# Side-chain replacements in a minibinder for a FAS1-like dehydratase domain

The starting design is a 77-residue minibinder that sits along an exposed strand of its target, a FAS1-like dehydratase domain-containing protein from the Nitrospinae/Tectomicrobia group. All structures and outcomes here are computed predictions, not experimental measurements.

Target sequence: MPLDPAVLKREFPEFELRVERGKIREYALVLGLQDPVHTDPEAARAAGYPDVVAPPTFVRQFWHENPDNDPMPHLGYDPKRRLHGEQEFEYLKPLVAGMVLRGRNAIVFHEEKAGKRGGKMTFVVIETRFADEKGELVQVARRTLIETAAPPKVEG

Starting binder sequence: HIESRVRFDKTPTELKVTVNINGFIHVEIFPLDPDDPLFVGLFSFEARFNGGDWLVTIIVYVDGNDIDATIELMRIN

In the binder's first strand, I2, S4, V6 and F8 pair through their backbones with target Y91, F89, Q87 and G85. Its sixth strand runs from target R82 and H84, past R60, to L31 and H38. Each candidate is compared with the parent sequence, the best design so far.

## F8→I

Binder F8 pairs with target G85 and rests against Q87. With isoleucine, the predicted effect is negative, and no reliable pose emerges. A shorter, branched side chain may be a poor substitute for the ring's broad face.

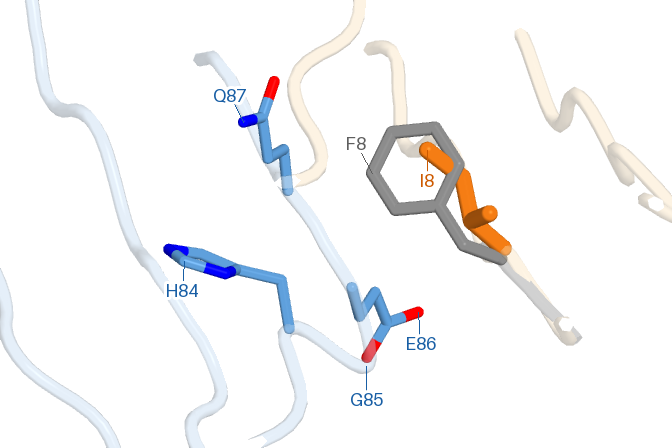
F8→I overlaid on the parent's pose near target H84, G85, E86 and Q87, with the old side chain gray, the new one orange and target residues blue. These views use one predicted model apiece and draw its polar contacts as dashes; the discussion ignores those that don't recur across predictions.

## I67→S

Binder I67 hydrogen-bonds through its backbone to target Q87. Serine leaves the modelled interface about as good as before and is not kept. The backbone now bonds to target H84, suggesting that a hydrophobic side chain is dispensable here.

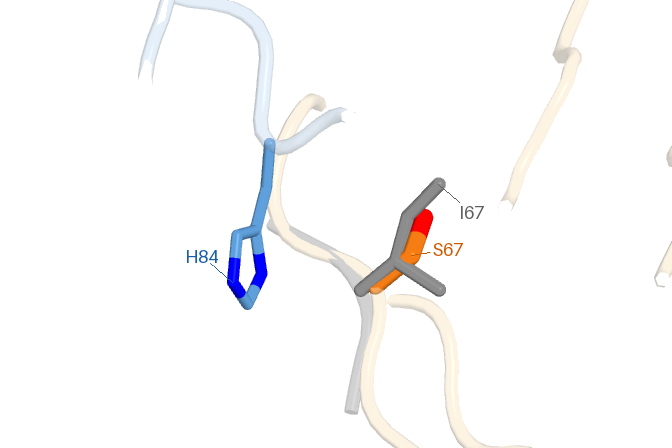
I67→S beside target H84.

## I67→Y

Tyrosine replaces the same isoleucine, whose backbone meets target Q87. The modelled interface deteriorates, and the binder's placement becomes uncertain. Since serine is tolerated, bulk is the likely difficulty.

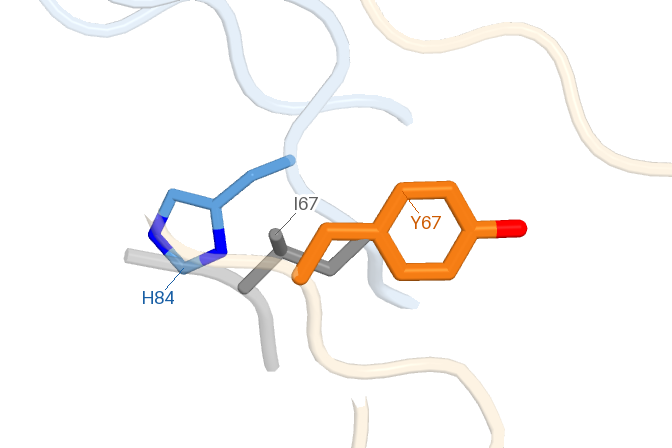
I67→Y beside target H84.

## R5→H + I59→M

Binder R5 forms salt bridges with target E86 and E88, while binder I59 touches target L31. The predicted effect is neutral, so the parent sequence stays. H5 touches both glutamates and hydrogen-bonds to E86. M59 still meets L31, although binder Y61 no longer does. The new contacts may roughly offset those lost.

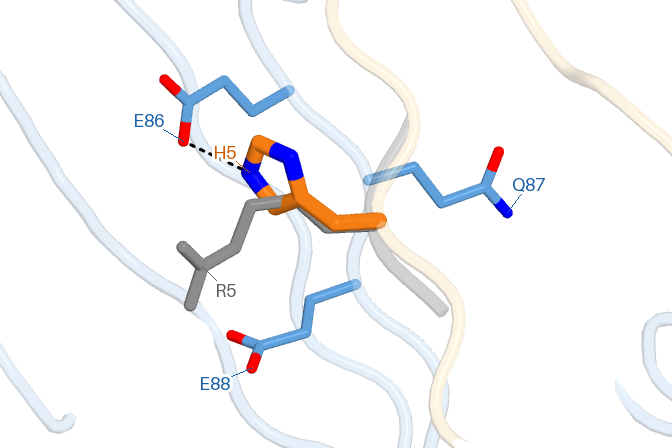
R5→H facing target E86, Q87 and E88.

## A69→T

Binder A69 makes a backbone hydrogen bond to target Q87. Threonine has a strongly negative predicted effect. No dependable pose is available to show why, though its hydroxyl may lack a partner.

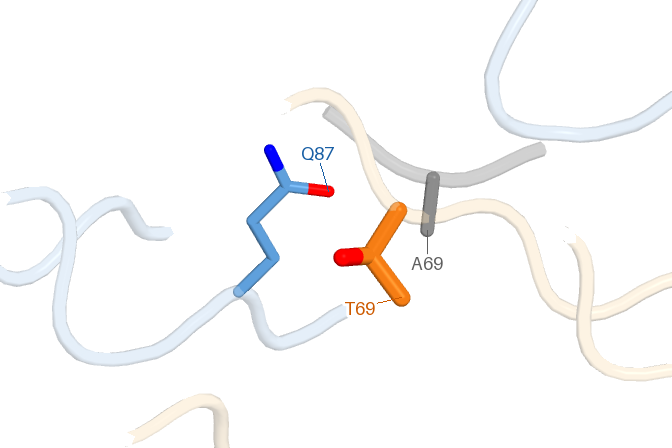
A69→T overlaid on the parent's pose near target Q87.

## I2→T

Binder I2 pairs with the backbone of target Y91 and lies against that residue. With threonine the modelled interface improves, and this candidate becomes the parent sequence. T2 keeps both interactions, while binder T70 loses contact with target T57. These contacts do not explain the gain.

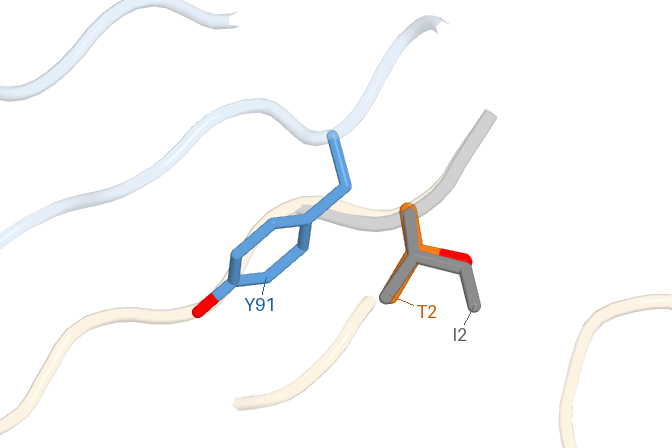
I2→T beside target Y91.

## S4→R

In the new parent sequence, binder S4 pairs with target F89 and hydrogen-bonds to Y91. Arginine makes the modelled interface deteriorate sharply. The binder has no reliable placement, perhaps because the long side chain crowds the paired strands.

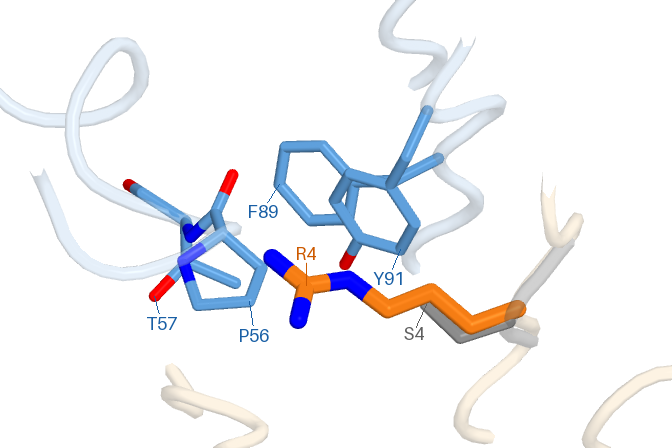
S4→R overlaid on the parent's pose among target P56, T57, F89 and Y91.

## S4→W

This candidate puts tryptophan in place of the serine next to target F89 and Y91. The predicted effect is strongly negative, and the pose is uncertain. Tryptophan is uncharged, so size is a plausible problem shared with arginine.

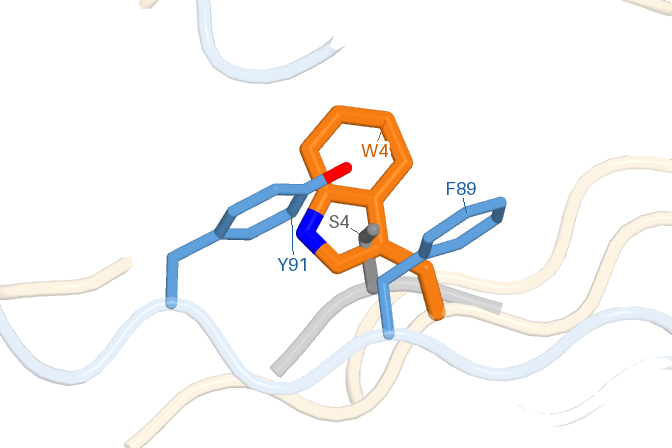
S4→W beside target F89 and Y91.

## T70→S + E72→Y

Binder T70 touches target L31, while binder E72 lies against target L33 and hydrogen-bonds to H38. On replacing both, the modelled interface deteriorates greatly, leaving no trustworthy pose. Losing a methyl group, exchanging a carboxylate for a ring, or both could be responsible.

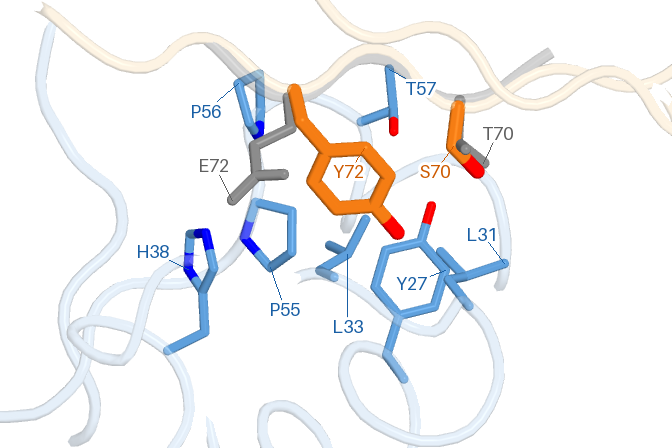
T70→S + E72→Y overlaid on the parent's pose near target Y27, L31, L33 and H38.

## S4→E

Glutamate takes the place of binder S4, the partner of target F89 and Y91. The predicted effect is strongly negative, with no settled pose. Positive, aromatic and negative side chains all fare badly here, which points to limited room.

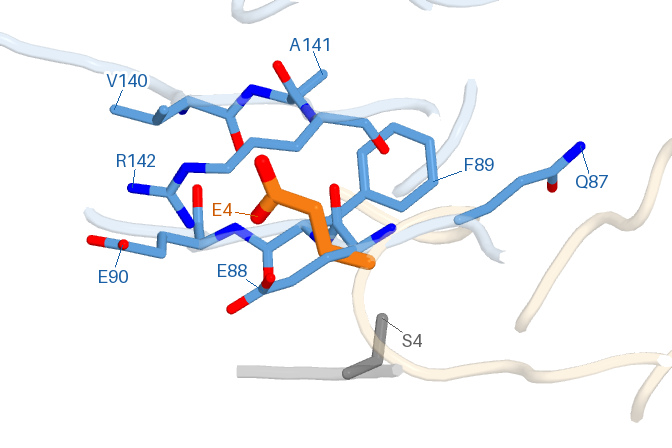
S4→E overlaid on the parent's pose near target Q87, E88, F89, E90 and R142.

## A69→V

Valine adds two methyl groups to binder A69, whose backbone bonds to target Q87. The modelled interface improves greatly, and the replacement is carried forward.

V69 nestles against target Q87 and F89. Binder I71 also reaches F89, and binder E72 and M74 gain contacts with target Q34. Binder T2 and S4 give up their respective packing and hydrogen bond with target Y91, and binder D68 its bond to Q87. Threonine has nearly valine's shape but the opposite outcome, so nonpolar packing beside F89 probably supplies the benefit.

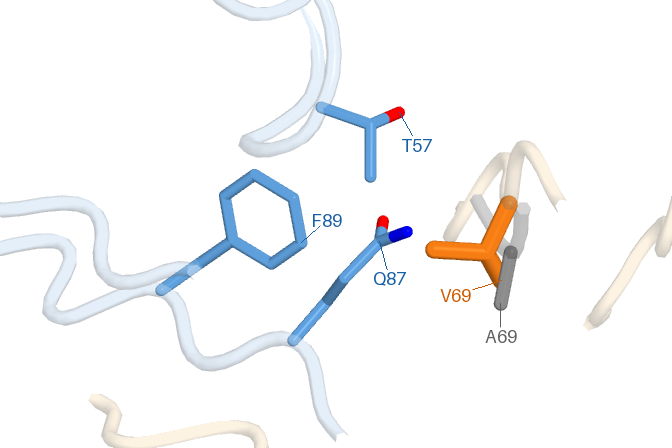
A69→V among target T57, Q87 and F89.

## E3→R + T70→D

Binder E3 lies against the like-charged target E88 and E90, while binder T70 touches target Y27 and L31. The predicted effect of the pair is positive, and both enter the parent sequence.

R3 forms salt bridges with both glutamates, though it approaches the positive target R142. D70 keeps the old packing, hydrogen-bonds to target Y27 and T57, and forms a salt bridge with R60. Binder D68 regains its bond to target Q87. Better charge matching is a likely reason, but this candidate cannot divide the credit.

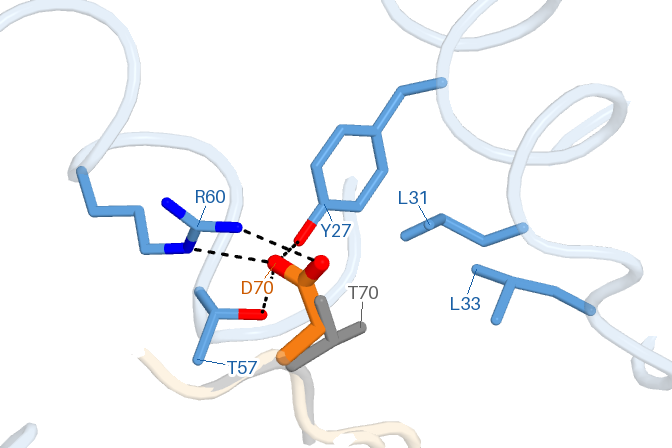
T70→D among target Y27, L31, L33, T57 and R60.

## I59→V + E72→S

Binder I59 meets target L31. Binder E72 touches target L33 and hydrogen-bonds to H38 and the backbones of Q34 and D35. When both are shortened, the modelled interface deteriorates. V59 still reaches L31, but S72 retains only the L33 contact. The lost hydrogen bonds are a plausible cause, although valine may contribute.

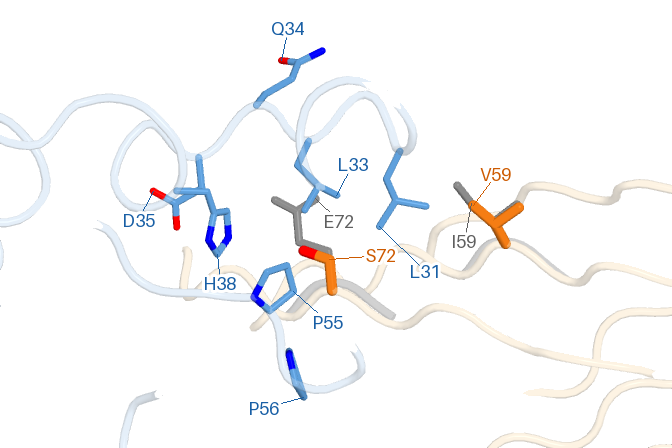
I59→V + E72→S near target L31, L33, Q34, D35 and H38.

## F8→Y + E72→K

Binder F8 now lies across target E86 and Q87, while binder E72 bonds to target Q34, D35 and H38. Together the replacements have a negative predicted effect. Y8 keeps the ring's contacts and adds a hydrogen bond to Q87, which loses its bond to binder I67. K72 merely touches D35. Lysine's inability to accept hydrogen bonds may matter, but neither replacement is tested alone.

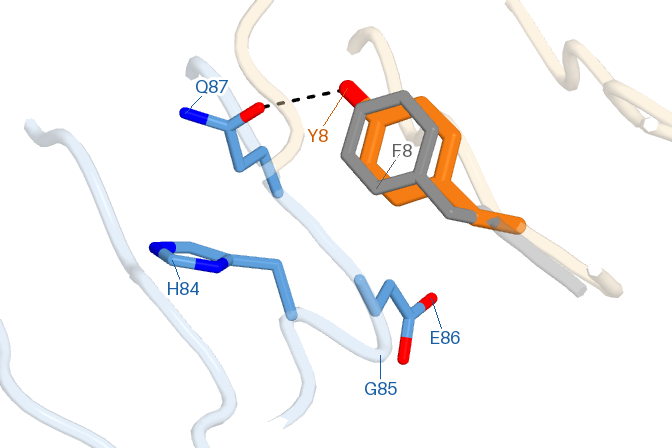
F8→Y beside target H84, G85, E86 and Q87.

## R3→Y

Binder R3 makes salt bridges to target E88 and E90. With tyrosine, the modelled interface deteriorates. Y3 touches and hydrogen-bonds to E88 alone. Farther away, binder V69 loses target F89, and binder N65 loses its bond to target R82, suggesting that the ring shifts how the binder sits.

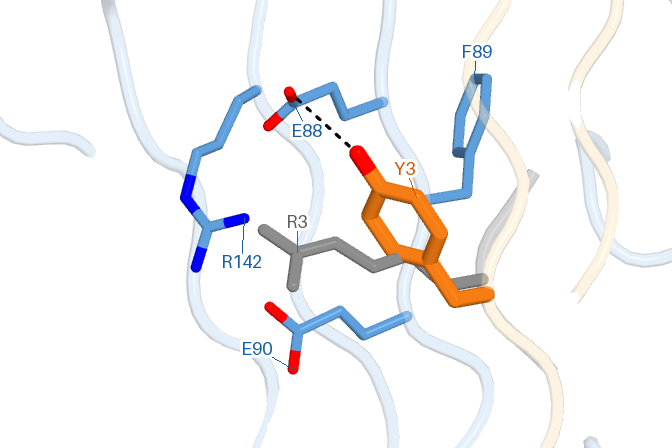
R3→Y near target E88, F89, E90 and R142.

## V6→N

Binder V6 pairs with the backbone of target Q87. For asparagine the predicted effect is strongly negative, and the complex cannot be placed with confidence. Asparagine favors strands much less than valine does and may unsettle the pairing.

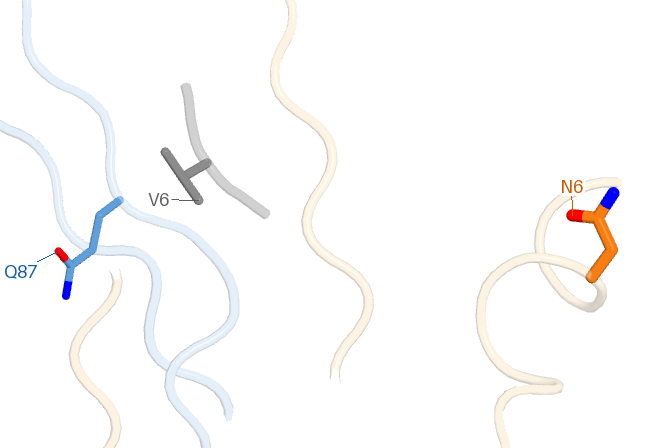
V6→N overlaid on the parent's pose beside target Q87.

## E72→D

Aspartate keeps the charge of binder E72, which contacts target L33, Q34, D35 and H38, but is one carbon shorter. The modelled interface deteriorates. D72 holds L33 and H38 yet misses the backbones of Q34 and D35, so reach appears to matter.

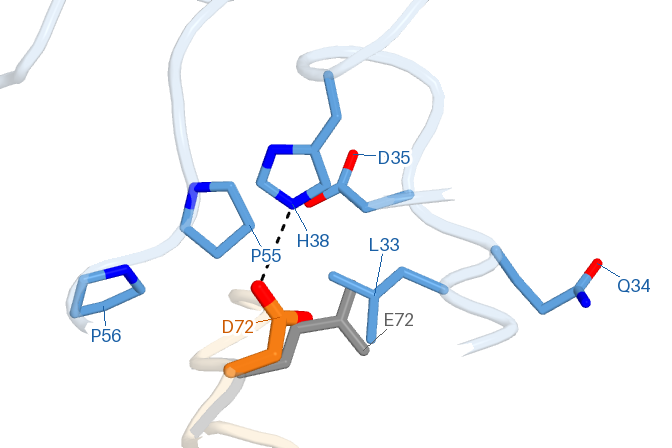
E72→D near target L33, Q34, D35 and H38.

## R3→V

Valine removes the charge with which binder R3 engages target E88 and E90. The predicted effect is negligible, and R3 is retained. V3 touches both glutamates without salt bridges, which therefore seem dispensable. The earlier paired gain may owe more to D70, to removing E3's repulsion, or to both.

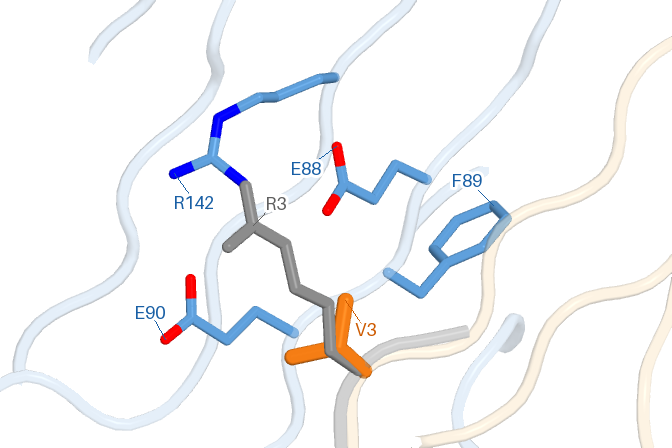
R3→V near target E88, F89, E90 and R142.

## I2→T + E3→R + A69→V + T70→D

The best design carries these four replacements. Its modelled interface improves greatly on the starting one, and its pose is predicted with confidence.

Final binder sequence: HTRSRVRFDKTPTELKVTVNINGFIHVEIFPLDPDDPLFVGLFSFEARFNGGDWLVTIIVYVDGNDIDVDIELMRIN

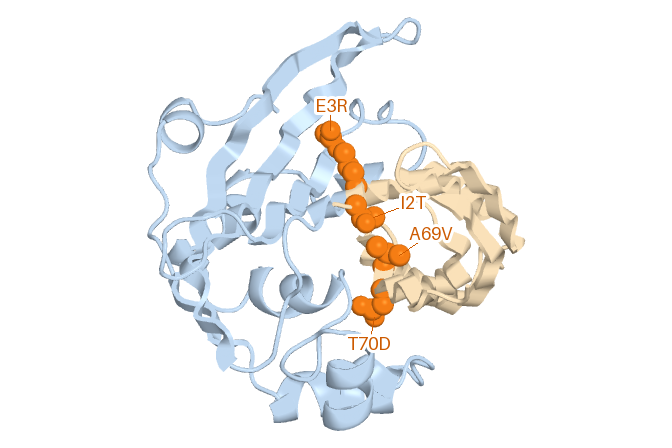
The final complex, with the target pale blue, the binder pale orange and side chains that differ from the start as orange spheres.

The predictions favor a binder whose positions 2, 4, 6 and 8 pair with the target strand from G85 to Y91. They prefer threonine at 2, a small serine at 4, strand-forming valine at 6 and phenylalanine at 8. At binder position 3, arginine or valine suits target E88 and E90 better than tyrosine does.

On the binder's sixth strand, they favor nonpolar valine at 69 against target F89, and glutamate at 72, long enough to reach the target backbone at Q34 and D35. Aspartate at 70 complements target Y27, T57 and R60, although its contribution is never isolated. The predictions argue against larger residues at binder position 4, asparagine at 6, isoleucine at 8, tyrosine at 67, threonine at 69 and a shortened side chain at 72.